# Editing a minibinder against Kelch-like protein 17

The target is Kelch-like protein 17 isoform X2 from Neoptera, possibly a single domain of it.

Target sequence: MFVHLNGQLCDVTLRCGMDTIHAHRVVLASTSPYFHAMFNDDMVEKGQTEIGFQDIDAMALRHLVDFSYTGEIMITEENVQVLLPASSLLQISSVREACCKFLMRQLHPSNCLGIRSFAGE

Starting binder sequence: NLQKELFELAREGFEFFSKPRVVEQPDNGNGVILRFADEEDVREFREMRDLIFRIIREAYRELAEEKARQQ

Modelled complex:
């Protein structure tokens, strides 16, 4: 799903625990107001920039980065609890709202089957 | 300049990324997929990503050619 660049043209590195994610600033900024504000600074530098995250799950961050590239993300019982705070930090409202709706459906399981969000909000 | 062009594309992408989405339940999954509701928006999103990567690839190619010329 991710592009075929194999990280060669990446200009930012996201560090999360022992994991690193190589990405493109323009892609991250196109989906996340958090990254948009960060990279729109006059101090944008040549070369690679490292950004560390302490309080979010590494796989949740990877899923959100993939979402930035593909426009799609899968929300599951296994990832929703970590995906929600990560999406809130990165200000990715569509994912945060979908996570909240997914958790609400777990309180009413008969509503989970065949339900399709009409607005995607 | 190339960096300025990339940031304008990011801003246009950010505005595009607010388009309506749906949540779909896959046949064999216990989860849901969040995606663009309109297939035209899916197509346009992919075109915007392709354009961004074409610009990035060209910039890399130009840097590689410049280095080779200095040898």
């Amino acid at each position: 799903m991710f592009v075929h660049l194999n990280g060669q043209l990446c200009d930012v590195t996201l560090r999360c625990g022992m994991d690193t994610i190589h990405a493109h600033r323009v892609v991250l900024a196109s989906t996340s107001p958090y990254f948009h504000a960060m990279f729109n600074d006059d101090m944008v530098e040549k070369g690679q920039t490292e950004i560390g995250f302490q309080d979010i799950d590494a796989m949740a961050l990877r899923h959100l980065v993939d979402f930035s590239y593909t426009g799609e993300i899968m929300i599951t019982e296994e990832n929703v609890q970590v995906l929600l705070p990560a999406s809130s930090l990165l200000q990715i409202s569509s994912v945060r709202e979908a996570c909240c709706k997914f958790l609400m459906r777990q309180l009413h399981p008969s509503n989970c089957l065949g339900i399709r969000s009409f607005a995607g909000e | 300049n190339l960096q300025k062009e990339l940031f304008e594309l990011a801003r246009e992408g950010f505005e595009f990324f607010s388009k309506p989405r749906v949540v779909e339940q896959p046949d064999n999954g216990n989860g849901v997929i969040l995606r663009f509701a309109d297939e035209e928006d899916v197509r346009e999103f992919r075109e915007m990503r392709d354009l961004i990567f074409r610009i990035i690839r060209e910039a890399y190619r130009e840097l590689a050619e410049e280095k080779a010329r200095q040898q």

Every binding outcome here comes from a computed assessment of a predicted structure, not from measurement.

## The outer ends of the binder's helices

Tyr60Asp, late in binder helix 2, leaves predicted affinity about the same. Both side chains touch target loop residue Leu9, so the aromatic ring seems dispensable. The starting design remains the parent sequence, the best so far and the basis for the next variant.

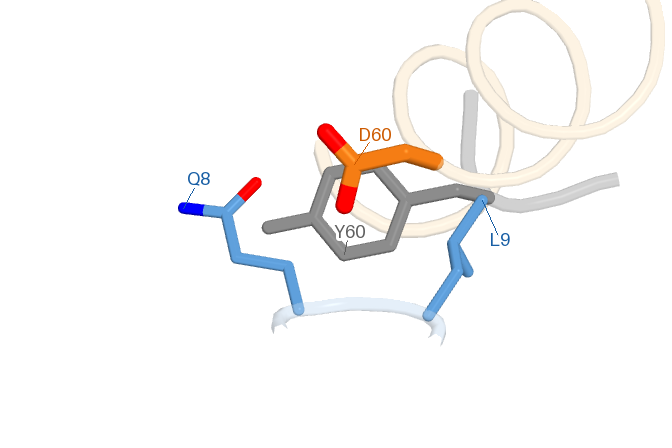
Tyr60Asp beside target Gln8 and Leu9, with the old side chain gray, the new one orange and target residues blue. Throughout, dashed lines are the polar contacts of just the one model drawn; the discussion ignores those that don't recur across predictions.

Phe7Lys, in helix 1, is predicted to bind better and joins the parent sequence. Phenylalanine only grazes target Phe39 and Asn40, whereas lysine rests against target Met43. A flexible, positive side chain plausibly suits this target loop, which also carries the acidic Asp41 and Asp42.

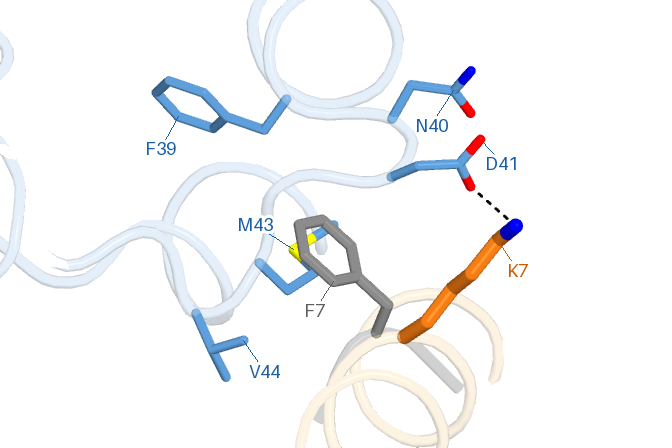
Phe7Lys with target Phe39, Asn40, Asp41, Met43 and Val44.

## The central helical face and the strand pairing

With Gly13Leu + Phe45Tyr, predicted affinity falls sharply. In helix 1, Leu13 presses on target Ser30, which glycine scarcely reaches. In helix 2, Tyr45 keeps target Thr70 and Gly71, loses Tyr69 and hydrogen bonds to the Ser68 backbone. Meanwhile binder Phe14 loses its backbone hydrogen bond with target Ser30, and binder Arg49 loses its bonds to Ser30 and Ser68. Added bulk may disrupt this polar network, though neither edit can be blamed alone. Both are dropped.

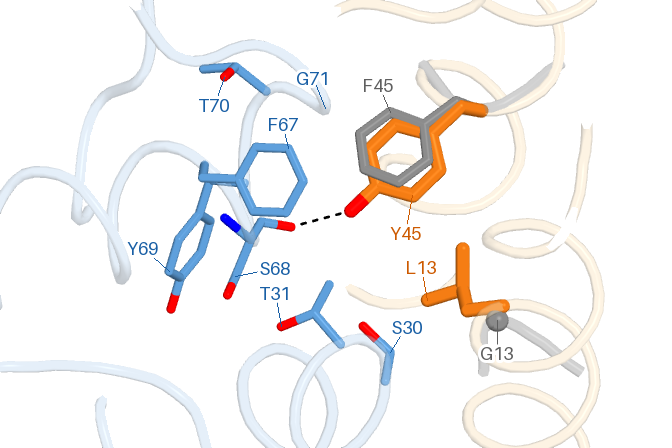
Gly13Leu + Phe45Tyr among target Ser30, Ser68, Tyr69, Thr70 and Gly71.

Leu34Tyr + Tyr60Leu is predicted to bind far worse and is discarded. In the parent sequence, Leu34 on strand 2 sits among target Phe67, Ile73, Ser94, Val95 and Ala98. The variant cannot be placed reliably on the target, so its contacts are unknown. Since position 60 tolerates aspartate, the likelier cause is a tyrosine too large for this mostly hydrophobic pocket.

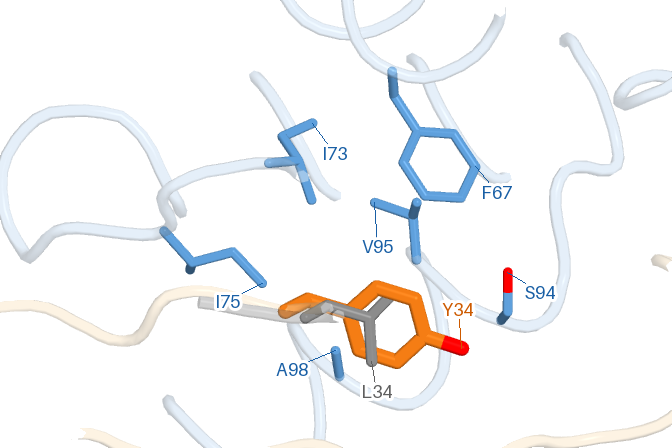
Leu34Tyr with target Phe67, Ile73, Ile75, Ser94, Val95 and Ala98.

Leu34Asn + Tyr60Gln lowers predicted affinity steeply, leaving the parent sequence as it is. Asn34 retains the backbone hydrogen bond with target Ile73 and still touches Ile73 and Ala98, but loses Phe67, Ser94 and Val95. Gln60 stays against target Leu9 and adds a hydrogen bond to its backbone. The loss probably comes from putting a polar amide in leucine's pocket, although that edit is not tested alone.

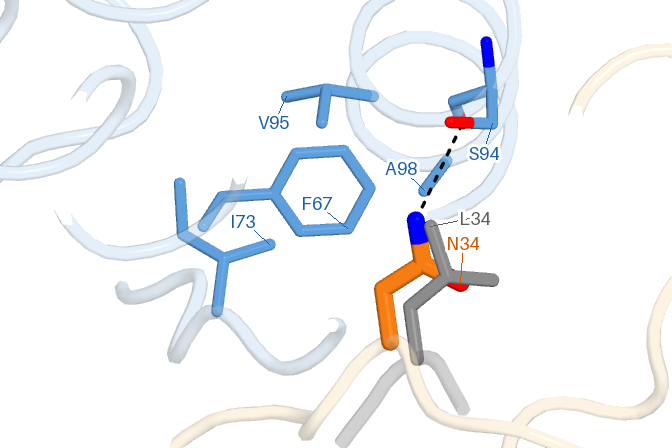
Leu34Asn with target Phe67, Ile73, Ser94, Val95 and Ala98.

Arg35Tyr, next along strand 2, is predicted to bind much worse and is not kept. Tyrosine still lies against target Glu72 but cannot form arginine's salt bridge with it. New contacts from binder Ala10 to target Ser30 and from binder Phe17 to target Ser68 do not compensate, suggesting that positive charge matters here.

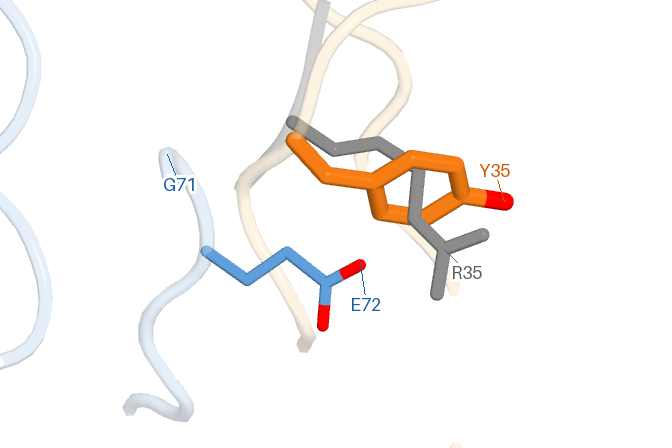
Arg35Tyr beside target Gly71 and Glu72.

## Along both helices

Predicted affinity hardly moves with Arg57His in helix 2, so the parent sequence keeps arginine. Histidine makes fuller contact with target Leu9, which arginine only brushes, and binder Leu6 picks up target Met43. Neither contact brings an evident benefit.

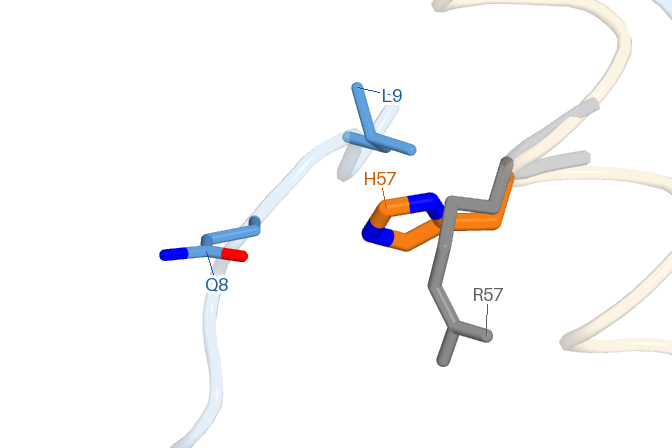
Arg57His near target Gln8 and Leu9.

With Phe14Met + Leu63Glu, predicted affinity rises, and both edits enter the parent sequence. In helix 1, Met14 preserves the backbone hydrogen bond with target Ser30 and the contacts with Ser30 and Pro33, and also reaches His36. Binder Leu6 gains target Met43, and binder Ala10 gains target Ala29. Position 63, in helix 2, has no lasting target contact before or after. Flexible methionine may fit this helical surface better, but a contribution from Glu63 cannot be excluded.

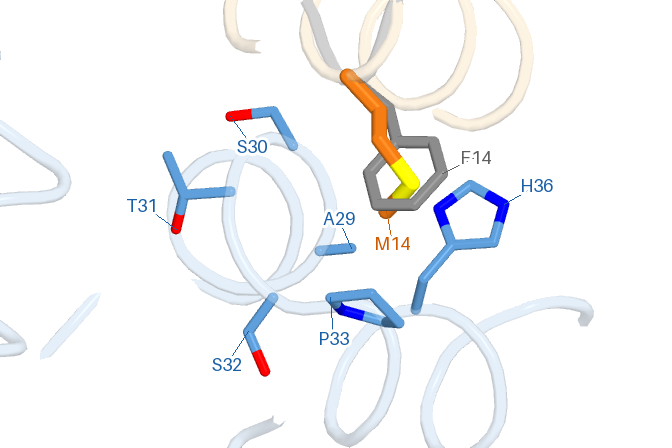
Phe14Met with target Ala29, Ser30, Pro33 and His36.

Leu6Ile, in helix 1, is predicted to bind worse, so leucine stays. Either isomer touches target Val26 and Met43. However, binder Ile52 loses target Val26, while binder Arg21 gains target Phe67. Branching closer to the backbone may alter how the two helices meet around Val26.

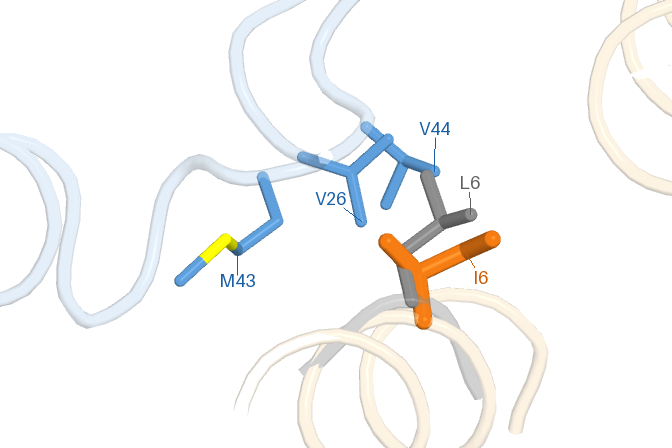
Leu6Ile with target Val26, Met43 and Val44.

Phe53Ala, in helix 2, is predicted to bind about as well as the parent sequence and is not adopted. The ring lies against target His24, Val27 and Tyr69, whereas alanine touches only target Leu5. The contacts do not explain why removing the ring costs so little.

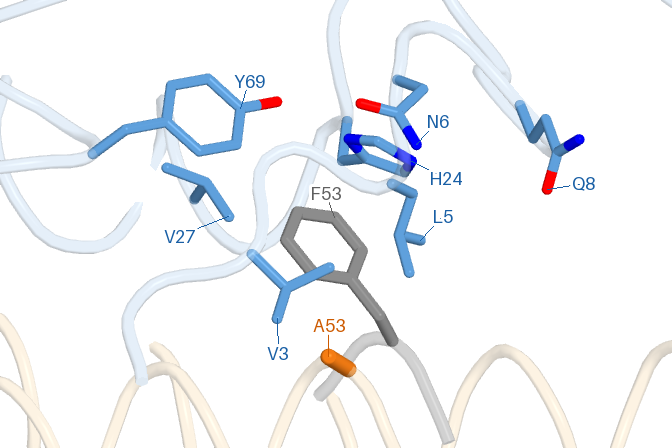
Phe53Ala with target Leu5, His24, Val27 and Tyr69.

Leu9Tyr + Met14Trp, both in helix 1, brings a large fall in predicted affinity and is set aside. Tyr9 settles against target Val26, which leucine merely skims. Trp14 keeps methionine's contacts and adds a hydrogen bond to the target Ala29 backbone. Binder Val32 and Arg49 also gain target Ile75 and Phe2, respectively. These gains leave the result unexplained; one or both larger rings may strain the fit.

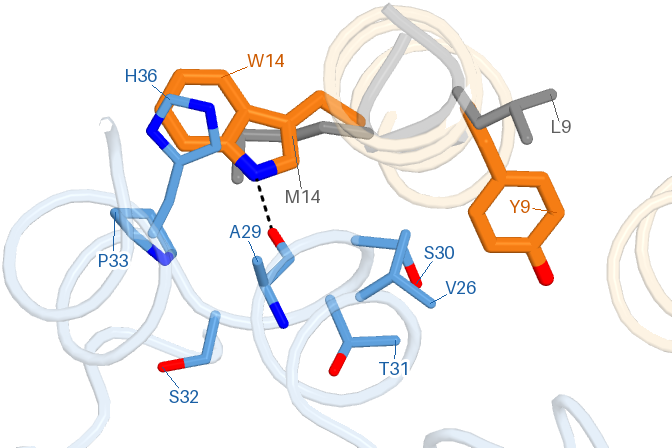
Leu9Tyr + Met14Trp with target Val26, Ala29, Ser30, Pro33 and His36.

Arg57Lys leaves predicted affinity essentially unchanged, and the parent sequence stands. Arginine now has no persistent target contact, while lysine reaches target Leu9. As with histidine, touching this loop appears to add little.

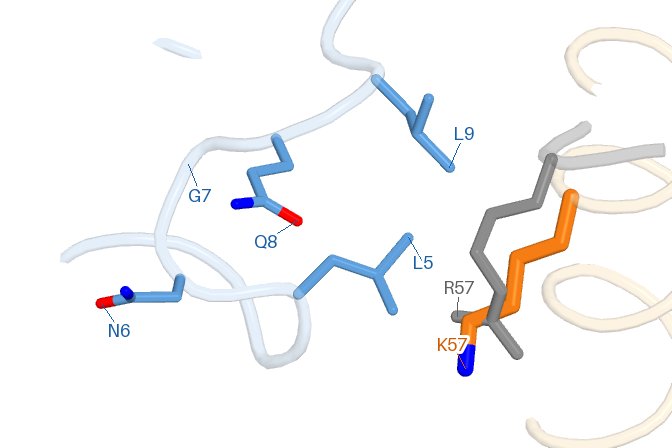
Arg57Lys beside the target stretch from Leu5 to Leu9.

Phe17Met, in helix 1, is predicted to bind better and is carried forward. Methionine meets target Thr31 and Phe67 just as phenylalanine does, and Arg21 on binder strand 1 gains target Ser94. A slimmer, more adaptable hydrophobic chain may let the surfaces settle together, though its unchanged partners offer little evidence.

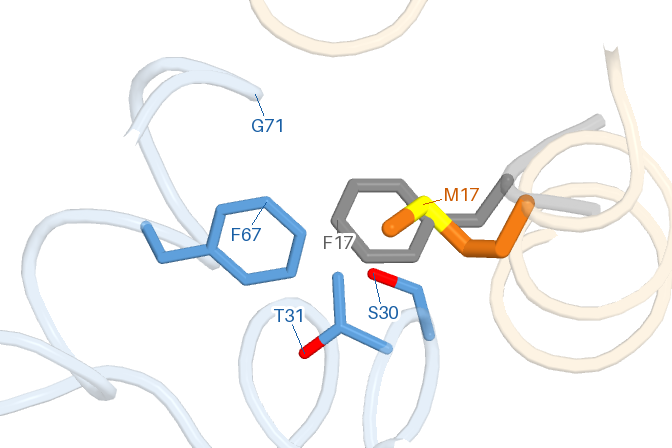
Phe17Met with target Ser30, Thr31, Phe67 and Gly71.

## Strand 2 and the middle of helix 2

For Arg35Ser + Ile56Met, predicted affinity falls, and the pair is rejected. Ser35 touches target Glu72 as arginine does, and Met56 in helix 2 adds target Leu9 to isoleucine's contact with His24. Binder Arg21 trades target Ser94 for Phe67 and a hydrogen bond to the Gly71 backbone. The parent's model no longer shows a salt bridge from Arg35, but losing a looser attraction to Glu72 could still matter.

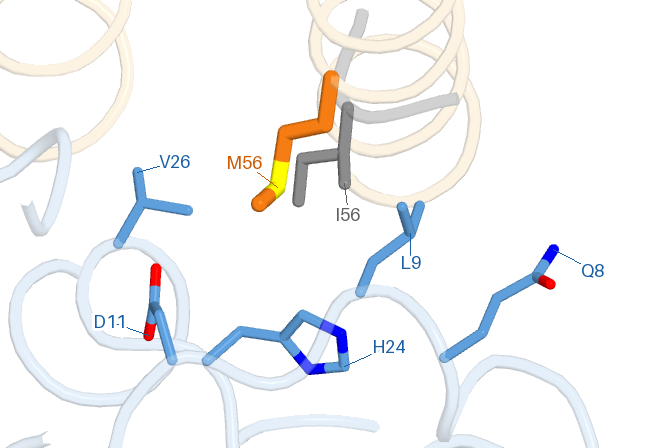
Ile56Met with target Leu9, His24 and Val26.

Arg49Leu + Arg57Ala, both in helix 2, is predicted to bind worse, so both arginines remain. Leu49 keeps target Val27 and gains Tyr69, but cannot make arginine's hydrogen bonds to target Ser30 and the Ser68 backbone. Ala57 only grazes target Leu9. Binder Leu6 also loses target Val26, and binder Arg21 shifts from target Ser94 to Phe67. Given the tolerance of position 57, the missing hydrogen bonds are the likelier cause.

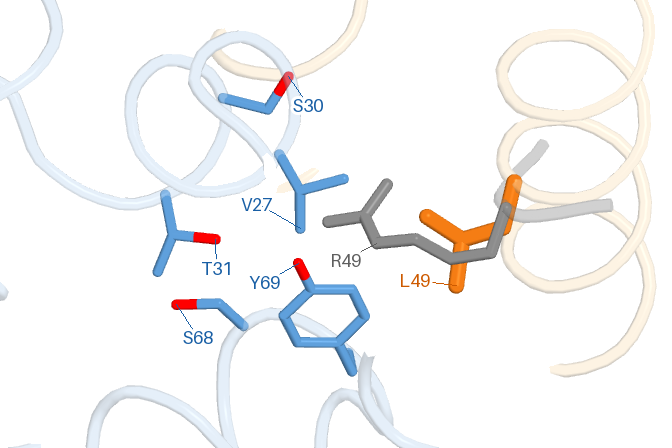
Arg49Leu with target Val27, Ser30, Ser68 and Tyr69.

Ile56Met alone holds predicted affinity about level and is not retained. Methionine again touches target Leu9 as well as His24. This points to Arg35Ser as the source of the loss when the two are paired.

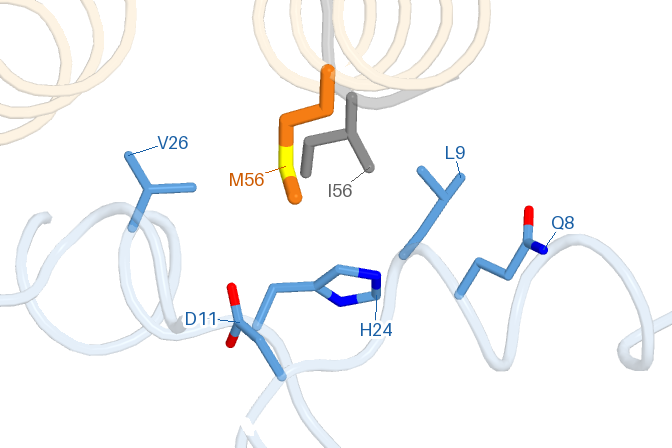
Ile56Met with target Gln8, Leu9, Asp11, His24 and Val26.

## The whole interface

The best design carries Phe7Lys + Phe14Met + Phe17Met + Leu63Glu and is predicted to bind far better than the start, with a confidently modelled interface.

Final binder sequence: NLQKELKELAREGMEFMSKPRVVEQPDNGNGVILRFADEEDVREFREMRDLIFRIIREAYREEAEEKARQQ

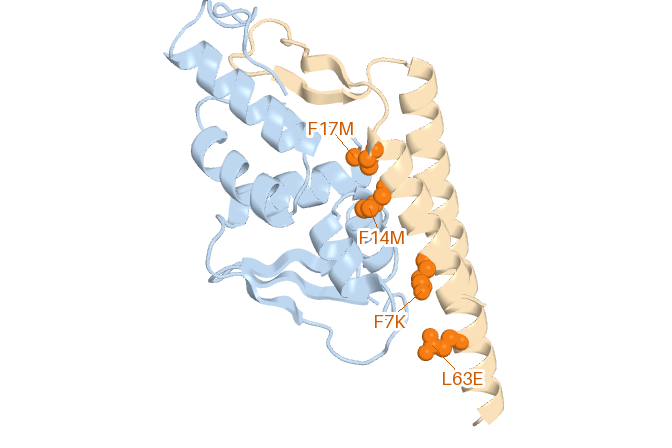
The final complex, with the target pale blue, the binder pale orange and side chains that differ from the start as orange spheres.

On binder helix 1, the predictions favor flexible hydrophobic side chains of moderate size: methionine at 17 against target Thr31 and Phe67, and probably at 14 against target Pro33 and His36. They prefer leucine to isoleucine at 6, and lysine to phenylalanine at 7. In the final model, Lys7 touches target Asn40 and forms a salt bridge with target Asp41.

On strand 2, the favored design pairs the backbones of Val32 and Leu34 with target Ile75 and Ile73, fills the neighboring pocket with Leu34 and holds positive Arg35 beside target Glu72. On helix 2, it keeps Phe45 against target Tyr69 to Gly71, with Arg49 donating hydrogen bonds to target Ser30 and Ser68. Binder positions 53, 56, 57 and 60 tolerate the single edits tried, and extra contact with target Leu9 earns no clear gain.

The predictions argue against polar or oversized residues at binder position 34, against removing the arginines at 35 and 49, and against added bulk near target Val26 and Ser30, even when it creates new contacts.